Student: The target is Endonuclease II: MIIMNYGLHWNRDEIHWGGRGRGNAGDLLGRLAIRVNSPEVDFRQQSGIYVLQDRFNPVYIGQTGSGAGNRMFNRLKSHTQNHLAERWDRFSWFGIARVENGVLVPTDDHNVTTTVRHVLDHVEGVLISITEPALNRQGARFGEAEQYVQIGLDDDEEDDLVEE

The starting nanobody, numbered sequentially along its chain, is: QVQLQESGGGSVQAGGSLRLSCVASGSIEGFHSTDWYRQAPGKQRELVAGIRNDGYTRYGDFVKGRFTISRDNAKNTVYLQMDSLKPEDTAVYYCAARELDEDGFSILYWGHGTQVTVSS

Predicted complex (target, then binder):
């Protein structure tokens, strides 16, 4: 199986994008969809493809590159700051690295580039041939791939009020 | 190699309080996050609370305002204040720390656990 795990319709506004300085790196947090209190996993260094969305309508499909600066979190963060910055409020992602013992397992950079292109050639071709991106809902299953739901920022009103 | 040591567990009656401590062998400011998990016999390990280096906190759904995570960087310690304890909170509580390696991947460290027993 090429896709190991994925997230659907994550909210851009619920991502901790981080900032300048040490200890403010941000993250891309999810938990297993099938278990509410499952351990958190940071997908910052995930590899694969992502779909930027205006609500639920795809507007851009991208892929990760090699190296830490070109993996999932940094690619998405760049789209908050480039010509697409005003074009999307949600995203979906499809990852090729597996999760083991609560952490994302590194993959060989050479294998990442080859595998991501293979995934893109397969999925993109099918999506283009069948439907427009705006008509394609992310309801298709990817075999045994594990879905992750976003761990957002929604429940921190009490913590936000304790600003010190 | 980072080492984590939990303390403060014990037995308490329902409605009571306990404060757990997790002391790290290195600076906790170097971790991306430090979290508390728990595991009851026959159940899977679950998140209780977490605190990121930037101070952001989060809690498992079952906590419902009863627990508070905090940290003291000078003492390299993360605390879990547990109030209004219920028999369902009986478990081994584990401290976990997440560090980012030079490539940005997570390394996860675990403590040995401390037993919390809540009797009715």
């Amino acid at each position: 199986m090429i896709i190991m795990n994925y997230g659907l319709h994550w909210n851009r506004d619920e991502i901790h994008w981080g900032g300048r300085g040490r200890g403010n790196a941000g993250d891309l947090l999810g938990r297993l969809a099938i278990r509410v209190n499952s351990p958190e996993v940071d997908f910052r260094q995930q590899s694969g493809i992502y779909v930027l969305q205006d609500r639920f309508n795809p507007v851009y499909i991208g892929q990760t590159g090699s190296g830490a600066g070109n993996r999932m979190f940094n690619r998405l963060k760049s789209h908050t700051q480039n010509h697409l910055a005003e074009r999307w409020d949600r995203f979906s992602w499809f990852g090729i690295a597996r999760v083991e013992n609560g952490v994302l397992v590194p993959t060989d950079d050479h294998n990442v580039t080859t595998t991501v292109r293979h995934v893109l050639d397969h999925v993109e071709g099918v999506l283009i041939s069948i439907t427009e991106p705006a008509l394609n809902r992310q309801g298709a299953r990817f075999g045994e791939a594990e879905q992750y739901v976003q761990i957002g920022l929604d429940d921190d009103e009490e913590d936000d009020l304790v600003e010190e | 190699q980072v080492q984590l040591q939990e303390s403060g567990g014990g037995s308490v009656q329902a409605g009571g309080s306990l404060r757990l401590s997790c002391v790290a062998s290195g600076s906790i400011e170097g971790f991306h996050s430090t979290d508390w998990y728990r595991q009851a016999p026959g159940k899977q390990r679950e998140l209780v609370a977490g605190i990121r280096n930037d101070g952001y906190t989060r809690y498992g759904d079952f906590v419902k305002g009863r627990f508070t995570i905090s940290r003291d960087n000078a003492k390299n310690t993360v605390y879990l204040q547990m109030d209004s304890l219920k028999p369902e909170d009986t478990a081994v509580y584990y401290c976990a720390a997440r560090e980012l390696d030079e490539d940005g991947f997570s390394i996860l460290y675990w403590g040995h656990g401390t037993q919390v027993t809540v009797s009715s």

Tutor: Every structure and outcome here is computed, and none comes from measured binding.

Student: The first variant combines D54R, Y56F, L100M and S106D. The binder's Asp54 hydrogen-bonds to target His16, Leu100 rests against Arg44, Ser106 meets Val103, and Tyr56 has no steady partner. Is it a stronger or weaker binder than the starting design?

Tutor: Much weaker, by prediction. The model finds no convincing placement, so there are no new contacts to examine. Losing the bond to His16 or putting a charge beside Val103 could hurt, but no single replacement can be blamed.

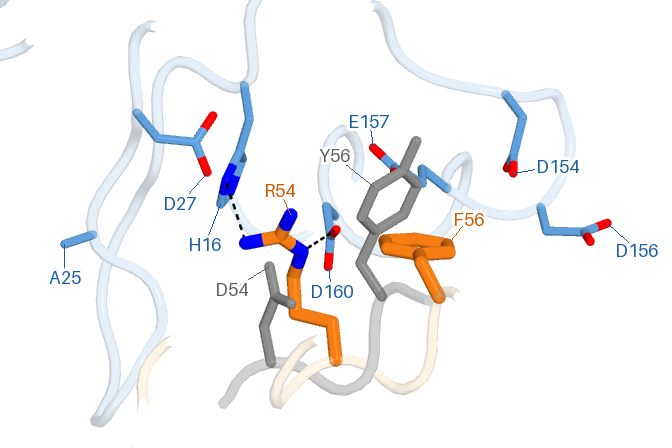
D54R and Y56F near target His16, Asp27 and Asp154, with old side chains gray, new ones orange and target residues blue. In every panel, a dashed line is a polar contact in that particular model; the text goes by what most predictions agree on, which may be fewer bonds.

Student: Imagine N53F, R98T, F105K and L108I instead. Binder Asn53 touches target Gly23, Arg98 bonds to the Glu40 backbone, Phe105 lies against Gln45, Leu104 and Pro106, and Leu108 meets Val103. How would affinity compare?

Tutor: Predicted affinity is far lower, with no reliable pose. Trading an aromatic ring for lysine on a largely nonpolar patch is one plausible cost, though the other replacements may contribute.

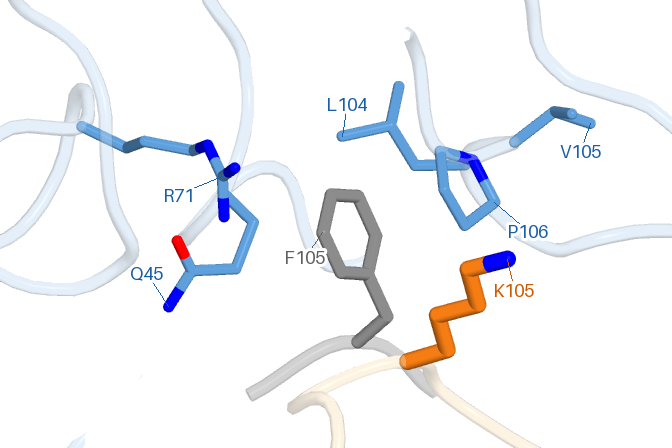
F105K laid onto the earlier pose, beside target Gln45, Arg71, Leu104 and Pro106.

Student: Would G104D outcompete the starting design? The binder's Gly104, in CDR3, only grazes target Arg44 and Gln45.

Tutor: No, it is predicted to lose badly, and no dependable complex emerges. Aspartate near arginine sounds attractive, but glycine takes little room and allows unusual backbone angles. The loop may need one of those properties.

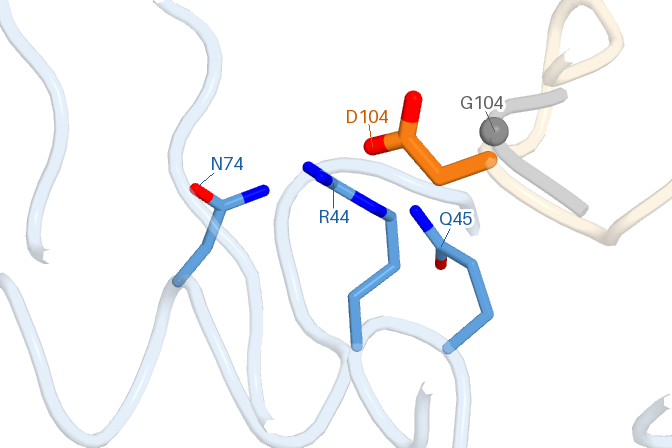
G104D laid onto the earlier pose, near target Arg44, Gln45 and Asn74.

Student: Next come G30D, Y56S, L100N and F105Y. Binder Gly30 and Tyr56 have no steady contacts, Leu100 leans on target Arg44, and Phe105 covers Gln45, Leu104 and Pro106. Stronger or weaker?

Tutor: Stronger in the prediction, so this becomes the best design so far. Tyr105 keeps the ring's contacts, Asn100 brushes Ala25 and Arg44, Ser56 brushes His16, and Asp30 has no steady partner. Binder Asn53 also gains a hydrogen bond to the Gly23 backbone. Keeping the ring while making its surroundings more polar may suit this surface, but the credit belongs to the set.

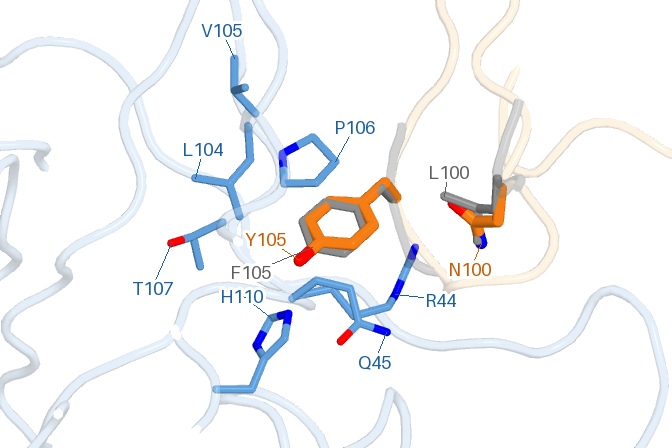
F105Y and L100N near target Arg44, Gln45, Leu104 and Pro106.

Student: Suppose we add only H32Q. In CDR1, His32 sits against target Ala25 and Asp27 and hydrogen-bonds to Asp27. How would affinity compare?

Tutor: It is predicted to be higher, and H32Q is carried forward. Gln32 touches Gly23 and bonds to the Ala25 backbone. Binder Arg98 exchanges its bond to the Glu40 backbone for salt bridges with Asp27 and Asp42, while Asn53 moves its backbone bond from Gly23 to Arg22. The flexible amide probably fits this target loop better and may free Asp27 for Arg98.

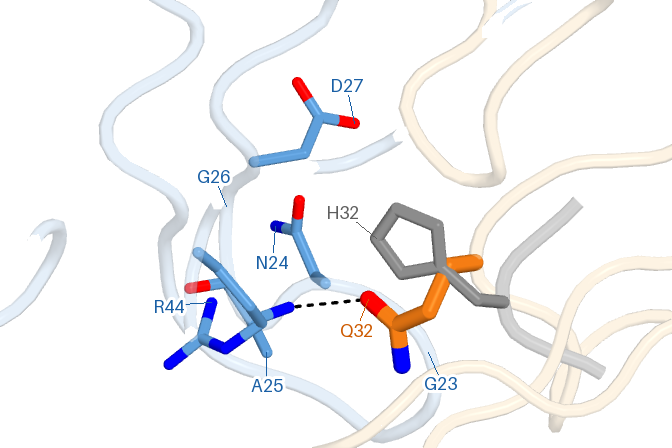
H32Q beside target Gly23, Ala25, Gly26 and Asp27.

Student: Would E29D outcompete the best design so far? Binder Glu29 forms a salt bridge with target Arg22.

Tutor: Plausibly not; they look evenly matched in the predictions, so Glu29 stays. Asp29 makes the same salt bridge, suggesting that the long arginine can accommodate a shorter partner.

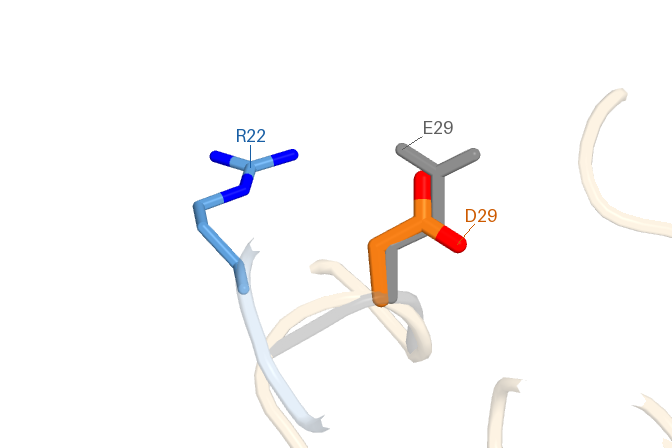
E29D beside target Arg22.

Student: What about N100I? Binder Asn100 lightly touches target Ala25, Asp42 and Arg44. Stronger or weaker?

Tutor: Predicted to be weaker, so Asn100 stays. Ile100 settles against Arg44 and binder Gly104 gains a backbone bond to that residue, but Arg98 loses its close fit against Asp42, and Ser106 loses Val103. A branched, nonpolar side chain may unsettle CDR3 in this charged neighbourhood.

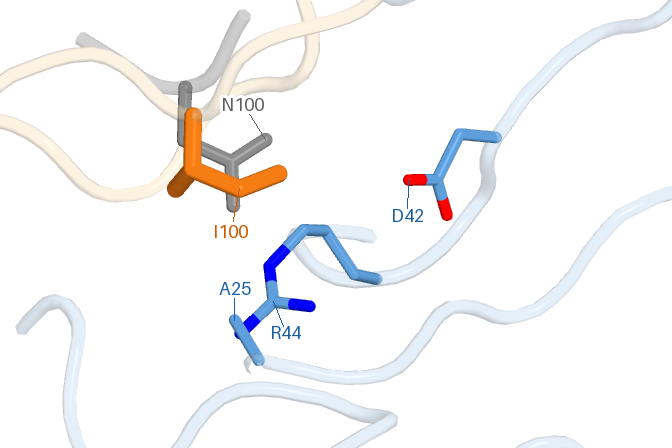
N100I among target Ala25, Asp42 and Arg44.

Student: Imagine N53S alone. In CDR2, Asn53 touches target Gly23 and bonds to the Arg22 backbone. How would affinity compare?

Tutor: Computed affinity is roughly unchanged, and Asn53 is kept. Ser53 still touches Gly23 and bonds to that residue's backbone instead. Either small polar side chain seems able to find a partner on this loop.

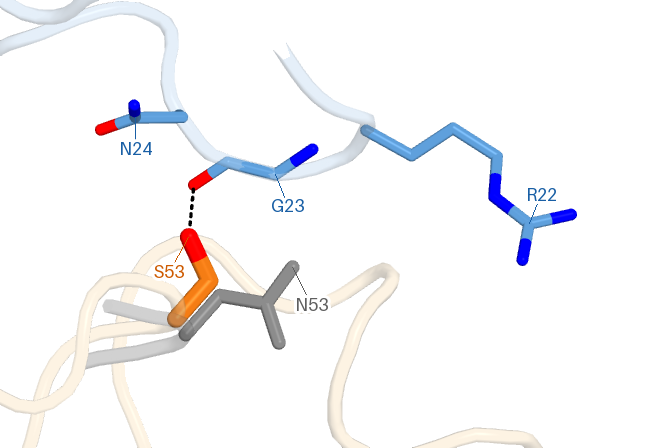
N53S beside target Arg22, Gly23 and Asn24.

Student: Now take S27N, D30N, R58K and Y105K. In the best design so far, Ser27 grazes target Arg22 and Asp30 now pairs with its charge. Arg58 bridges to Glu40 and lies against Leu29 and Ile151. Tyr105 covers its usual patch and now bonds to Arg71. Would this variant outcompete it?

Tutor: No, it is expected to lose by a wide margin. Asn27 has no steady contact, and Asn30 touches Arg22 without a salt bridge. Lys58 keeps Glu40 but loses Leu29 and Ile151, while Lys105 retains only Pro106. Despite some gains at binder Asn53 and Arg98, the Gln32 bond to Ala25 and the Arg52 bridge to Asp27 disappear. The lysines probably cover less surface than the flat groups they replace, though their share of the loss is unknown.

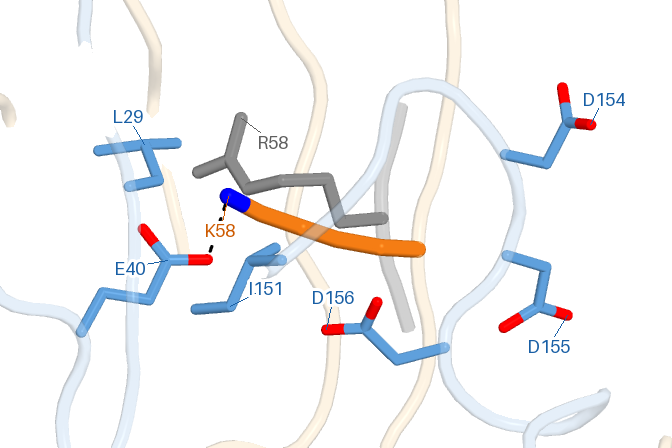
R58K near target Leu29, Glu40, Ile151 and Asp154.

Student: Consider D35T, R52Q, R98L and Y105F. Binder Asp35 sits near the like charge of target Glu40. Arg52 touches His16 and bridges to Asp27, Arg98 bridges to Asp27 and Asp42, and Tyr105 bonds to Arg71. Stronger or weaker?

Tutor: Far weaker by prediction, with no trustworthy pose. Removing the arginines that face the target's aspartates likely outweighs any relief of repulsion at position 35. Phe105 is a less likely culprit, since the starting design docks with it.

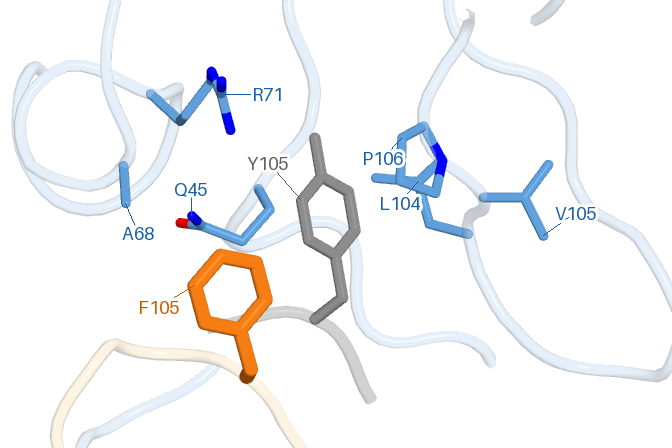
Y105F laid onto the earlier pose, near target Gln45, Arg71, Leu104 and Pro106.

Student: Suppose the only difference is D30Y, at the binder aspartate that pairs with target Arg22. How would affinity compare?

Tutor: It is modelled as comparable, so Asp30 remains. Tyr30 lies against Arg22 without a salt bridge. An aromatic ring can associate favorably with arginine, which may compensate, or this contact may simply matter little.

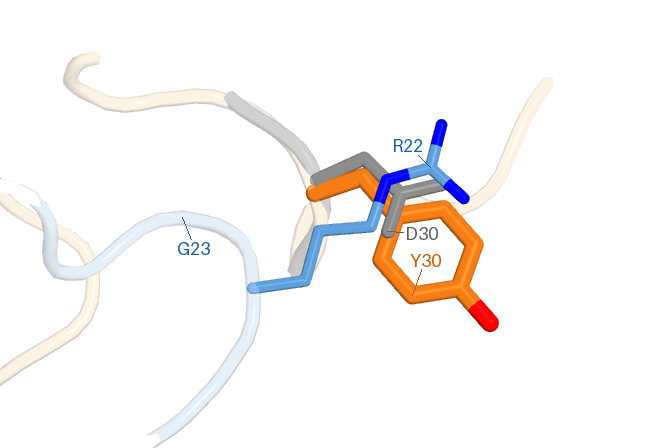
D30Y near target Arg22 and Gly23.

Student: Would F31I outcompete the best design so far? Binder Phe31 only skims target Gly23.

Tutor: Plausibly not; the predictions put them level, and Phe31 stays. Ile31 skims Gly23 too. Elsewhere, binder Thr57 gains a backbone bond with Asp154, Asn53 switches backbone partners, and Arg58 fits less closely against Glu40. Position 31 appears to contribute little directly.

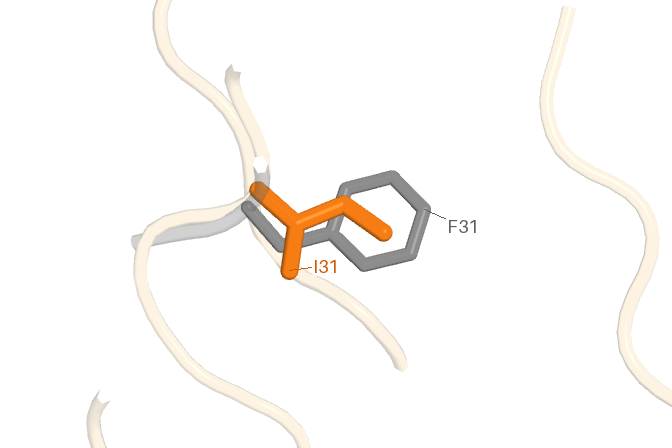
F31I, with no target residue close enough to be drawn.

Student: And R52D? Binder Arg52 rests against target His16 and forms a salt bridge with Asp27. Stronger or weaker?

Tutor: Much weaker in the prediction, with no credible docking. Reversing the charge presumably turns attraction to Asp27 into repulsion, and the shorter side chain may also miss His16.

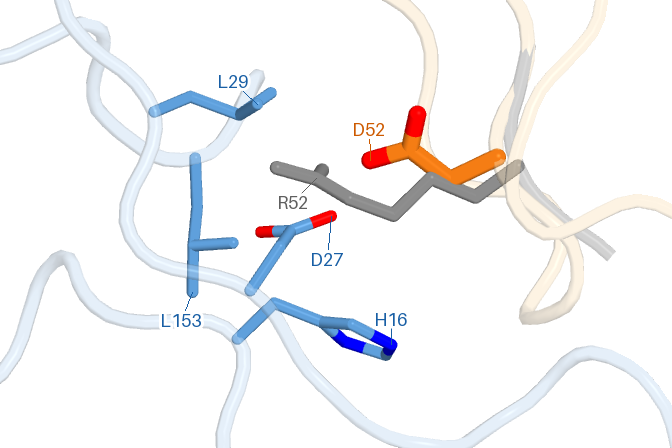
R52D laid onto the earlier pose, near target His16, Asp27, Leu29 and Leu153.

Student: Imagine E29D, N100H, G104D and S106A together. Binder Glu29 pairs with target Arg22, Asn100 brushes Ala25, Asp42 and Arg44, Gly104 grazes Arg44 and Gln45, and Ser106 meets Val103. How would affinity compare?

Tutor: Predicted affinity is far lower, and the pose shifts. His100 bonds to Asp42, and Asp104 bridges to Arg44 and touches Gln45. But Asp29 merely brushes Gly23, Ala106 has only faint contacts, binder Asp30 and Asn53 lose their bonds to Arg22, and Gln44 loosens against Arg35. G104D is the main suspect, given its earlier result alone. A new salt bridge need not pay for disturbing the rest of an interface.

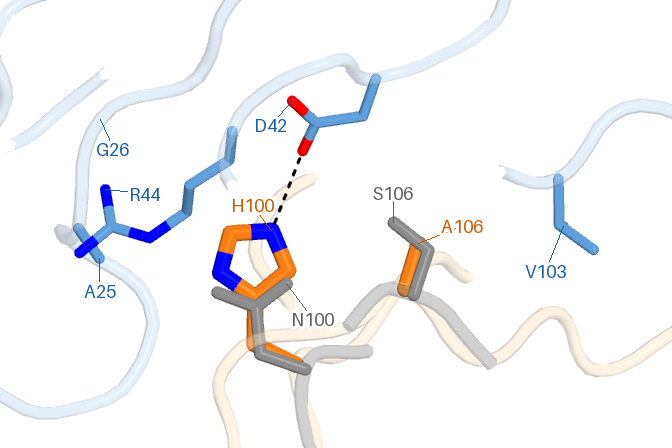
N100H and S106A near target Ala25, Asp42, Arg44 and Val103.

Student: Would Q32F outcompete the best design so far? Binder Gln32 touches target Gly23 and bonds to the Ala25 backbone.

Tutor: No, it is predicted to lose heavily, without a reliable pose. Histidine and glutamine both hydrogen-bond here. Phenylalanine's side chain cannot, and its bulk may crowd the target loop.

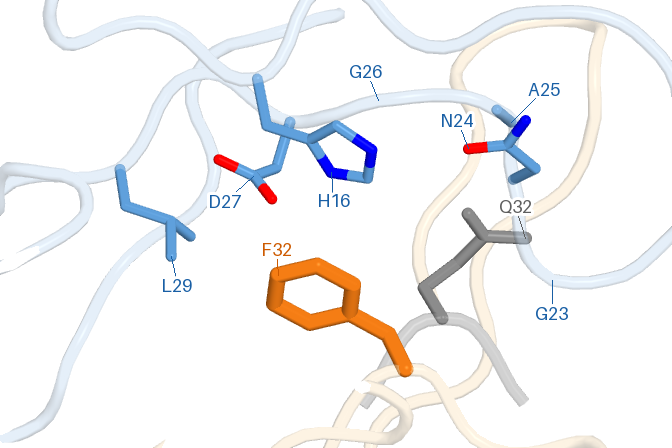
Q32F laid onto the earlier pose, beside target Gly23, Ala25, Gly26 and Asp27.

Student: Which design comes out best overall?

Tutor: The one carrying G30D, H32Q, Y56S, L100N and F105Y, which has a confidently modelled interface and is predicted to bind far better than the start: QVQLQESGGGSVQAGGSLRLSCVASGSIEDFQSTDWYRQAPGKQRELVAGIRNDGSTRYGDFVKGRFTISRDNAKNTVYLQMDSLKPEDTAVYYCAARENDEDGYSILYWGHGTQVTVSS

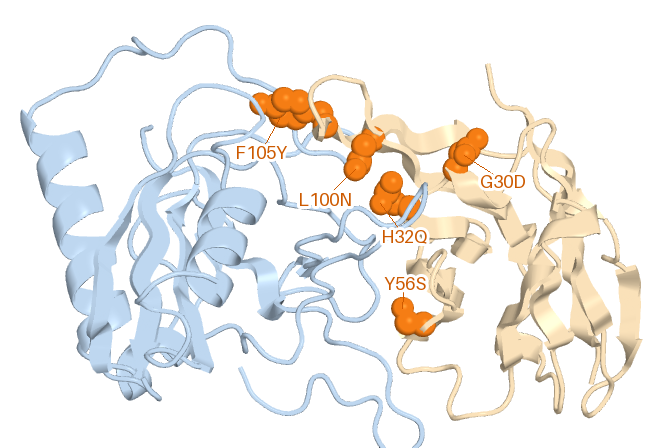
The whole final complex, with the target pale blue, the binder pale orange and side chains that differ from the start as orange spheres.

Student: So what does this target want from a binder?

Tutor: The predictions favor positive side chains facing its acidic residues: binder Arg52 at Asp27, Arg98 at Asp27 and Asp42, and Arg58 at Glu40. Only Arg52 is tested alone. They favor glutamine at 32 for the target's loop backbone, asparagine over isoleucine at 100, and glycine at 104. An aromatic ring at 105 appears to suit Gln45, Leu104 and Pro106, though that evidence comes from combined replacements.

The binder's framework also contributes, with Tyr37, Gln44, Glu46, Leu47, Asp61 and Phe62 lining the target stretch from Arg35 to Glu40, but none of these is varied. Positions 29, 30, 31 and 53 tolerate the single replacements tried. The predictions argue against aspartate at 52 or 104, phenylalanine at 32 and, less certainly, lysine at 105.